# Side-chain changes in a minibinder against a Kitasatospora anti-sigma factor antagonist

A lone arginine stands out among the leucines and small polar residues of one largely helical patch on the anti-sigma factor antagonist from Kitasatospora sp. SolWspMP-SS2h. This protein, possibly represented here by a single domain, was the target for a helical minibinder of 69 residues.

Target sequence: MPPTAPSDPDPADALRITPLDPSGPVRVVRLEGDLDFHTAPRLQYALAAATGAGVHALVLELSELAFCDSVGLQALITACLTTGTGSIPAELAAPPTHLRHLIELSGLERLFTIHDTAPGTTA

Starting binder sequence: SPSIKEEIEEIIERRKDMIEFFQRLIDELKQREGEDSEENEKKIELLEEVMERLKEQIKELEKELEELQ

All structures and binding effects below were computed, and only experiments could confirm them. Each step altered the binder and was compared with the best design so far. The starting design had no reliably modelled position on the target.

## 1. F21V+L46R

The predicted verdict on F21V+L46R was detrimental. The pair removed an aromatic ring from the binder's first helix and put a charge in place of a leucine on the second. Neither design docked convincingly, so no contact could explain the decline.

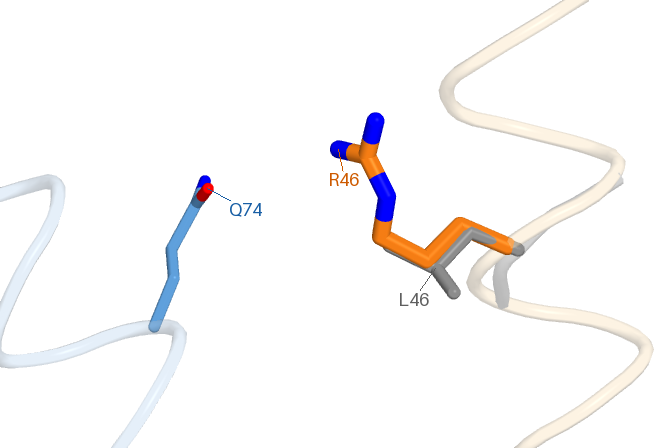
L46R near target Q74, with the old binder overlaid on the new pose, the old side chain gray, the new one orange and target residues blue. The close-ups each come from a single predicted structure, whose polar contacts are dashed; a bond that most other predictions lack is treated as absent in the text.

## 2. F21S+L47M

With F21S+L47M, predicted binding worsened. A small polar serine replaced the ring on the first helix, and a flexible methionine replaced a leucine on the second. The placement remained uncertain, and the two effects could not be separated.

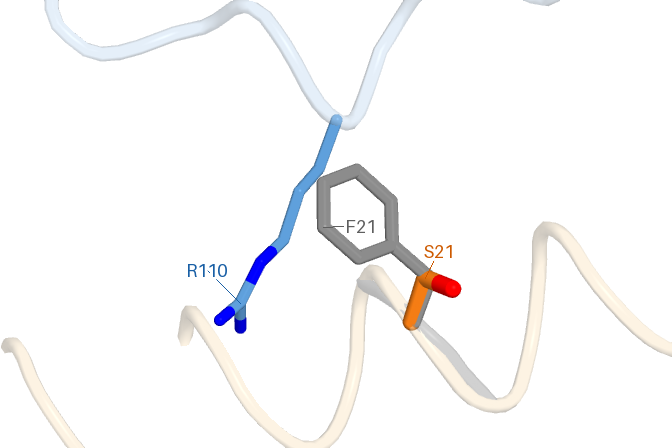
F21S and target R110, with the old binder overlaid on the new pose.

## 3. F21M+F22Y

Following F21M+F22Y, the complex showed impaired binding in the prediction. Of these neighboring phenylalanines on the first helix, one lost its ring and the other gained a hydroxyl. Again, no dependable interface emerged.

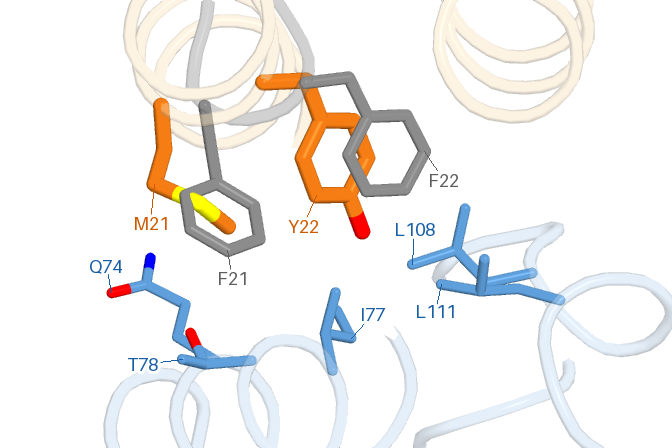
F21M and F22Y with target Q74, I77, T78, L108 and L111.

## 4. F21W

Relative to the best design so far, F21W seemed to disfavor the modelled complex. Since this change came alone, it suggested that a larger aromatic group was no substitute for phenylalanine here, although the uncertain pose offered no reason.

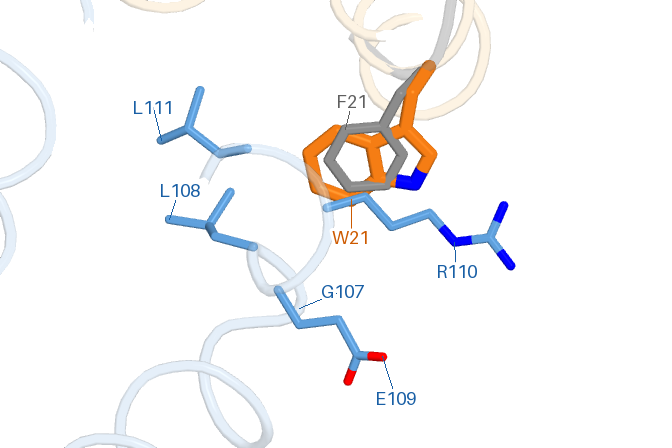
F21W beside target residues G107 to L111, with the old binder overlaid on the new pose.

## 5. M18I+V50F

The M18I+V50F variant was predicted to be inconsequential. Adding branching on the first helix and aromatic bulk on the second still produced no credible pose, so the starting design was retained.

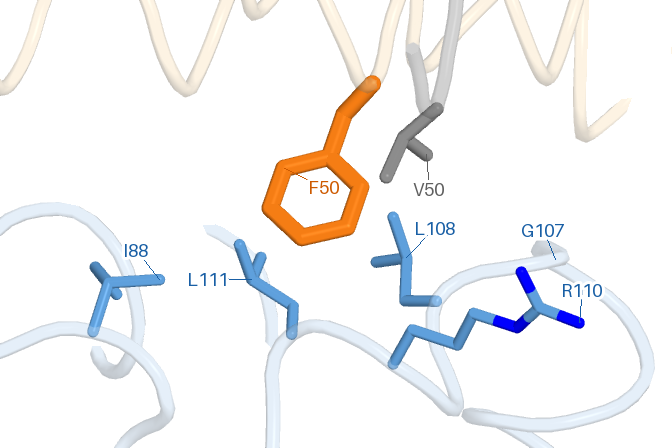
V50F with target I88, G107, L108, R110 and L111.

## 6. L46I

For L46I, the computed binding verdict was an improvement, and the change was carried forward. The binder now took a definite position, with I46 on its second helix resting against target I88. Isoleucine is as hydrophobic as leucine but branches nearer the backbone. Without a trustworthy earlier pose, it was unclear why this difference helped.

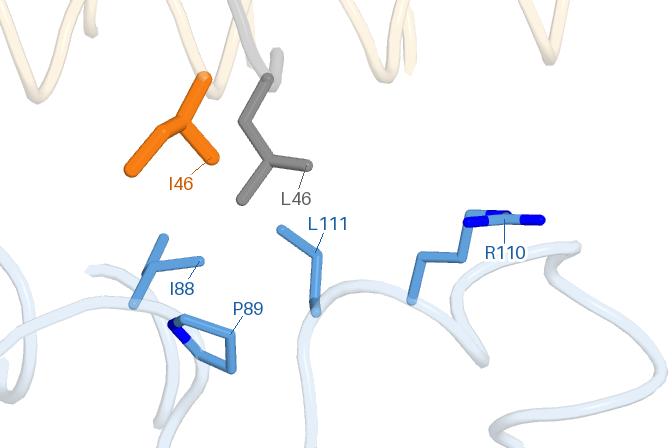
L46I with target I88, P89, R110 and L111.

## 7. L29Y

After L29Y, predicted binding was impaired. Binder L29, late in the first helix, had made no persistent contact, and tyrosine only grazed target L81 and T82. Binder M18 gained target I77, but R14 lost its hydrogen bond to target S70, and F22 and I46 left target L111 and I88, respectively. These losses probably outweighed the gains.

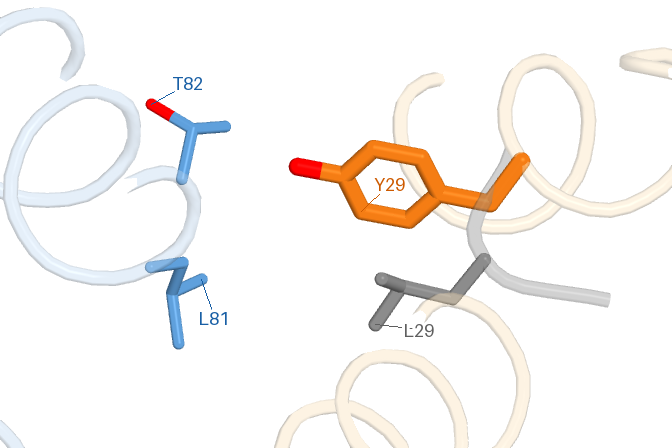
L29Y with target L81 and T82.

## 8. I19V+K43I

Compared with the best design so far, I19V+K43I was predicted to disfavor complex formation. Binder I19 had no lasting contact, whereas K43 had lain against target L81 and hydrogen-bonded to its backbone. Isoleucine cannot make that side-chain bond, which might explain why the pose became unreliable, though an effect of I19V could not be excluded.

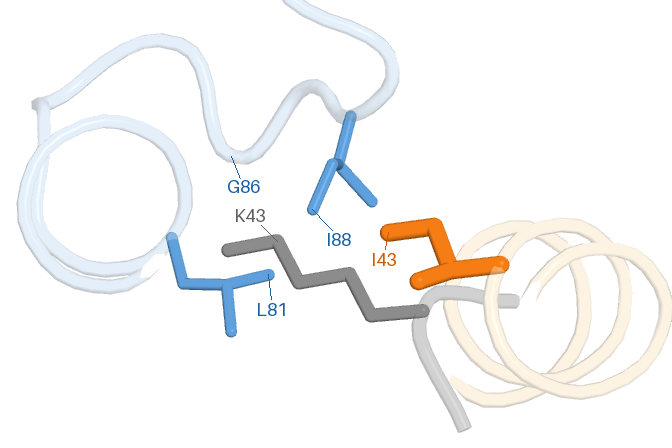
K43I with target L81, G86 and I88.

## 9. R53N

The prediction rated R53N detrimental. Binder R53, on the second helix, had sat close to the like charge of target R110, yet removing this apparent repulsion left no well-defined pose. The contacts did not explain the result.

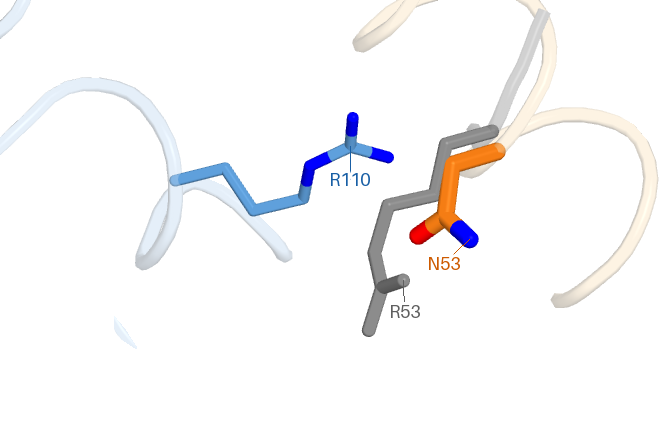
R53N with target R110.

## 10. V50I

Predicted binding held steady with V50I. Binder V50 had only brushed target L108 and L111, and the slightly larger isoleucine settled against L111. The closer contact brought no clear benefit, so valine stayed.

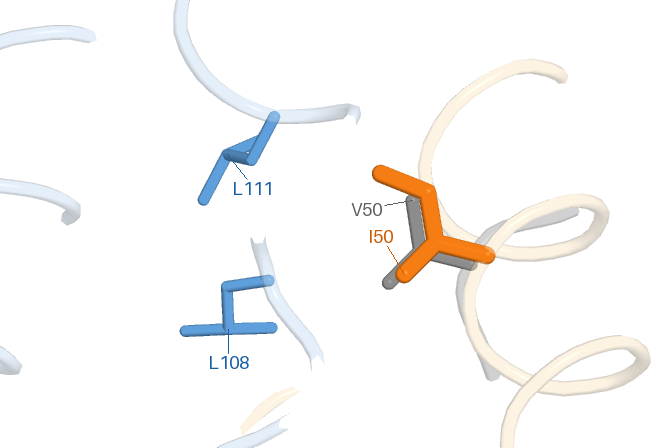
V50I with target L108 and L111.

## 11. I46L+R53Y

Following I46L+R53Y, modelled binding was essentially unchanged. The restored binder L46 kept target I88 and added L111, while binder K43 also reached I88. Tyrosine removed the positive charge near target R110 but made only glancing contact with target G107. Isoleucine thus appeared dispensable at position 46 in this combination, but the pair was not adopted.

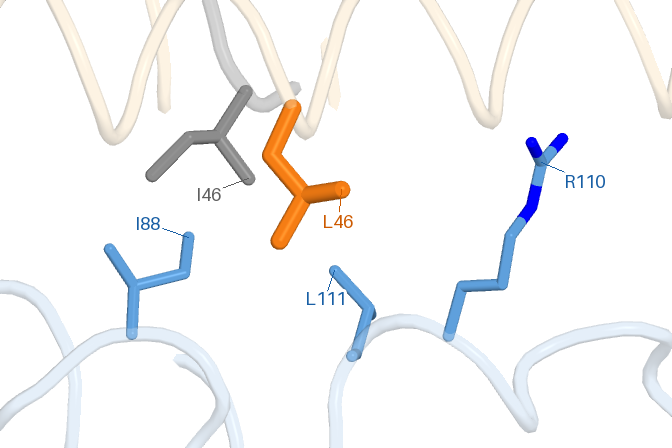
I46L with target I88, R110 and L111.

## 12. R14F+L29Y

Relative to the best design so far, R14F+L29Y strongly favored the predicted complex, and both changes were kept. Binder R14 had hydrogen-bonded to target S70 and leaned on L105. In a shifted pose, F14 instead packed against target D69, S70, L73 and L102, a partly hydrophobic surface plausibly better suited to a ring than to a charge. Binder D17 took over the bond to S70, and M18 moved from target L108 to S70 and L73. Binder F22 lost target L111, and K43 lost its backbone bond to target L81.

Binder Y29 merely skimmed target L81 and T83. Because L29Y alone had been unfavorable on the same background, R14F probably drove the gain, either by itself or in concert with the tyrosine.

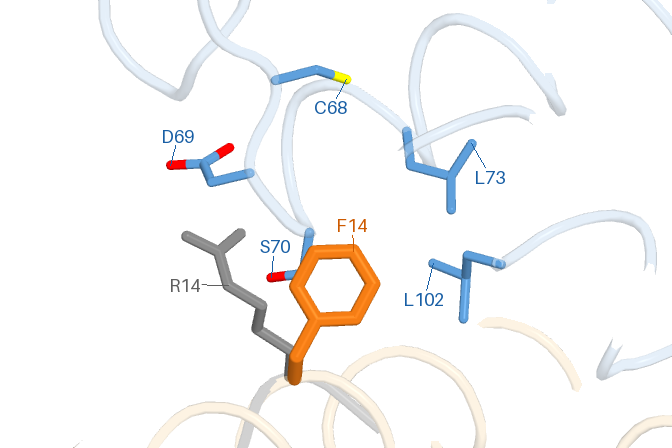
R14F with target C68, D69, S70, L73 and L102, with the old binder overlaid on the new pose.

## 13. L47T+E49K

The L47T+E49K variant was predicted to be severely detrimental. On the second helix, L47 had packed against target L111, and E49 had formed a salt bridge with target R110. Threonine only brushed target L81, and lysine, carrying the opposite charge to glutamate, found no stable partner.

The pose shifted. Binder F14 left target D69 for L105 and S106, R15 bonded to the backbone of target E104, and D17 and M18 lost their hold on target S70. Either change could have caused this displacement.

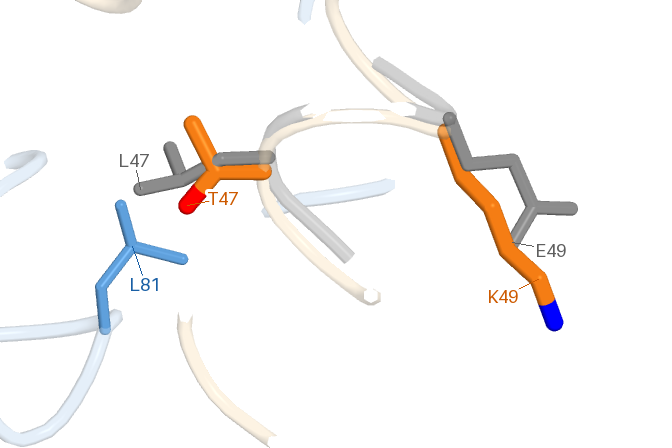
L47T and E49K with target L81, with the old binder overlaid on the new pose.

## 14. V50M

With V50M, computed binding worsened sharply. Binder V50 had by now nestled against target S106, G107 and L108, and methionine retained only L108. The binder also lost F14's contact with target D69, D17's bond to target S70 and L47's packing on target L111. In this pose, the longer side chain probably fitted poorly where the two proteins approached closely.

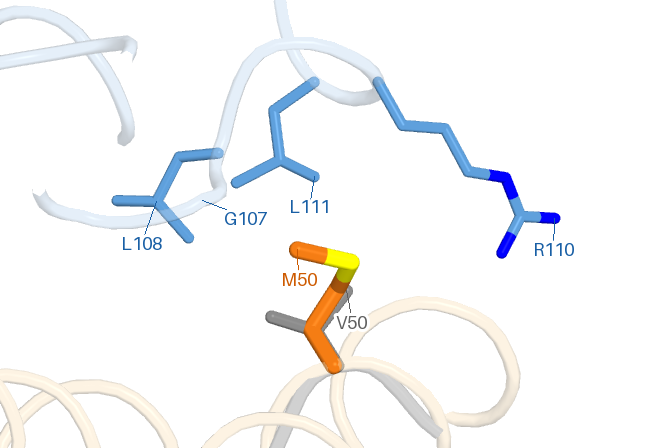
V50M with target G107, L108, R110 and L111, with the old binder overlaid on the new pose.

## 15. L54F

Following L54F, the complex showed improved predicted binding, and the change was retained. Binder L54, on the second helix, had scarcely reached target S106, whereas phenylalanine packed against it. The broader side chain presumably filled space that leucine had left open.

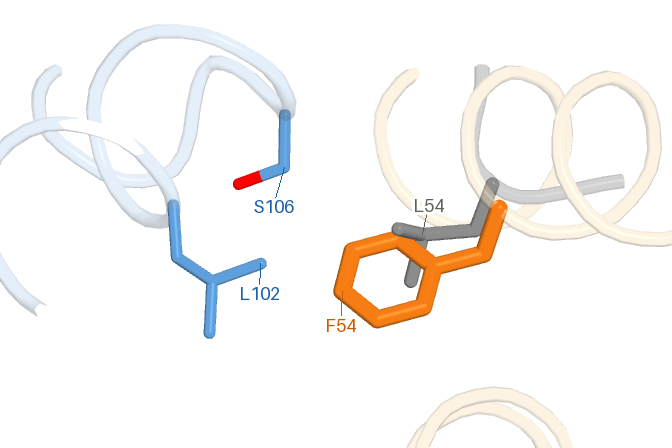
L54F with target L102 and S106.

## 16. F21H

Against the best design so far, F21H was predicted to disfavor the complex strongly. Binder F21 had covered target Q74 and I77, and with the smaller, more polar histidine the pose was no longer reliable. Together with the earlier tryptophan result, this suggested that both the size and the nonpolar character of phenylalanine mattered.

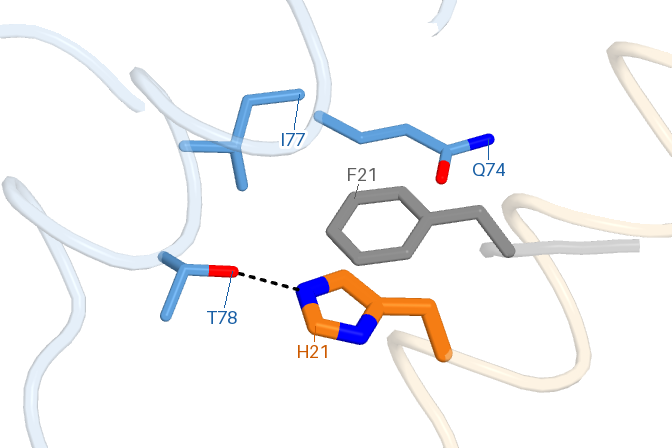
F21H with target Q74, I77 and T78.

## 17. V50I+Q57I

The predicted verdict on V50I+Q57I was strongly detrimental. Binder I50 kept target L108 but traded S106 and G107 for L111. Further along the second helix, I57 lost glutamine's faint contact with target L105. Binder F14, D17 and F22 also lost packing on target D69, S70 and I77, respectively. V50I had been neutral in the earlier pose, so the cause could have been Q57I, a tighter fit around position 50, or both.

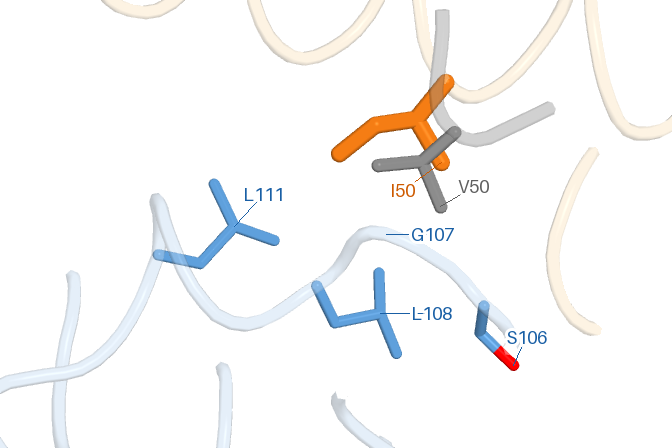
V50I with target S106, G107, L108 and L111.

## 18. F22L+Q57I

For F22L+Q57I, predicted binding was much worse. Binder F22 had bridged target I77 and L108, but leucine held neither, and I57 again failed to retain target L105. Binder V50 lost target S106 and G107, and R53 also lost S106. The missing ring offered a plausible explanation, but Q57I was shared with the previous step and was never tested alone.

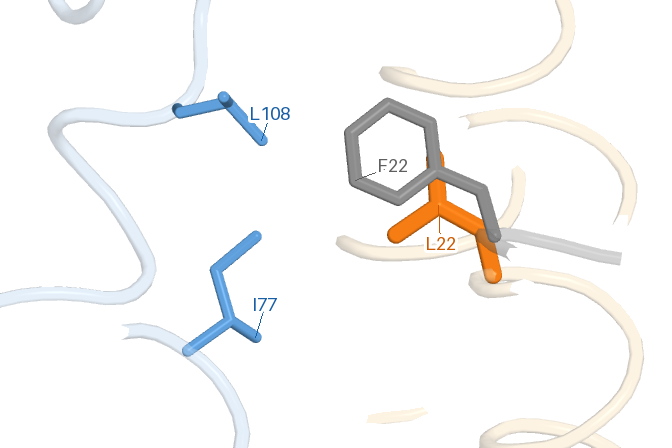
F22L with target I77 and L108.

## 19. K5I

After K5I, computed binding remained about the same. Neither lysine nor isoleucine, near the start of the first helix, made sustained contact with the target, so the added hydrophobic group had no evident partner. It was not adopted.

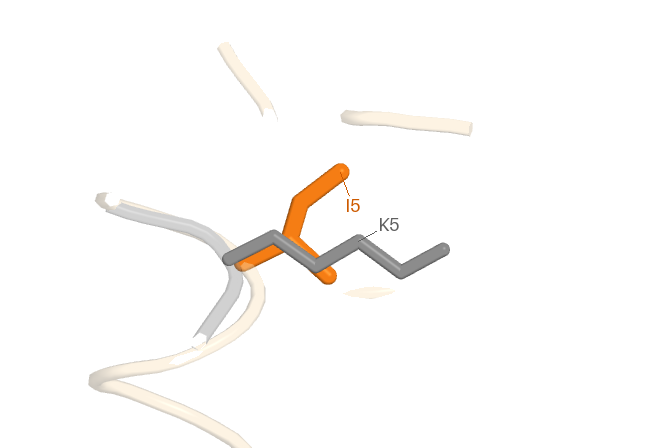
K5I, with no target residue close enough to be drawn.

## The resulting design and the target's preferences

The best design overall came from step 15 and carried R14F+L29Y+L46I+L54F. It had a confidently modelled interface and was predicted to bind far better than the starting design.

Final binder sequence: SPSIKEEIEEIIEFRKDMIEFFQRLIDEYKQREGEDSEENEKKIEILEEVMERFKEQIKELEKELEELQ

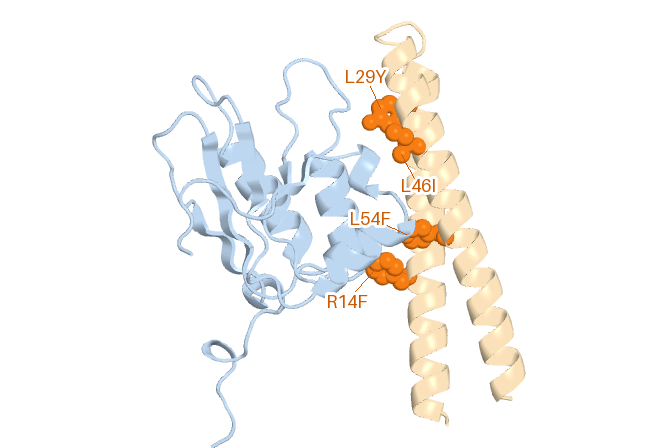
The final complex, with the target pale blue, the binder pale orange and the side chains that differ from the start as orange spheres.

On the binder's first helix, the predictions favored a row of nonpolar side chains: F14 against target D69, S70, L73 and L102, M18 against S70, L73 and Q74, F21 against Q74 and I77, and F22 against I77 and L108. Hydrogen bonds flanked this row, from binder D17 to target S70 and from binder R32 to the backbone of target T83. Binder Y29 was carried along without evidence of a benefit of its own.

On the second helix, the favored arrangement placed aliphatic I46 and L47 against target L111, a compact V50 against target S106 to L108, and R53 and aromatic F54 against target S106. The acidic binder E49 paired with target R110.

The predictions argued most directly against histidine or tryptophan at binder position 21, methionine at 50 in the final pose, and asparagine at 53 in the earlier one. Shrinking F22, making L47 polar, reversing the charge of E49 and introducing Q57I also warranted caution, although each was tested only alongside another change.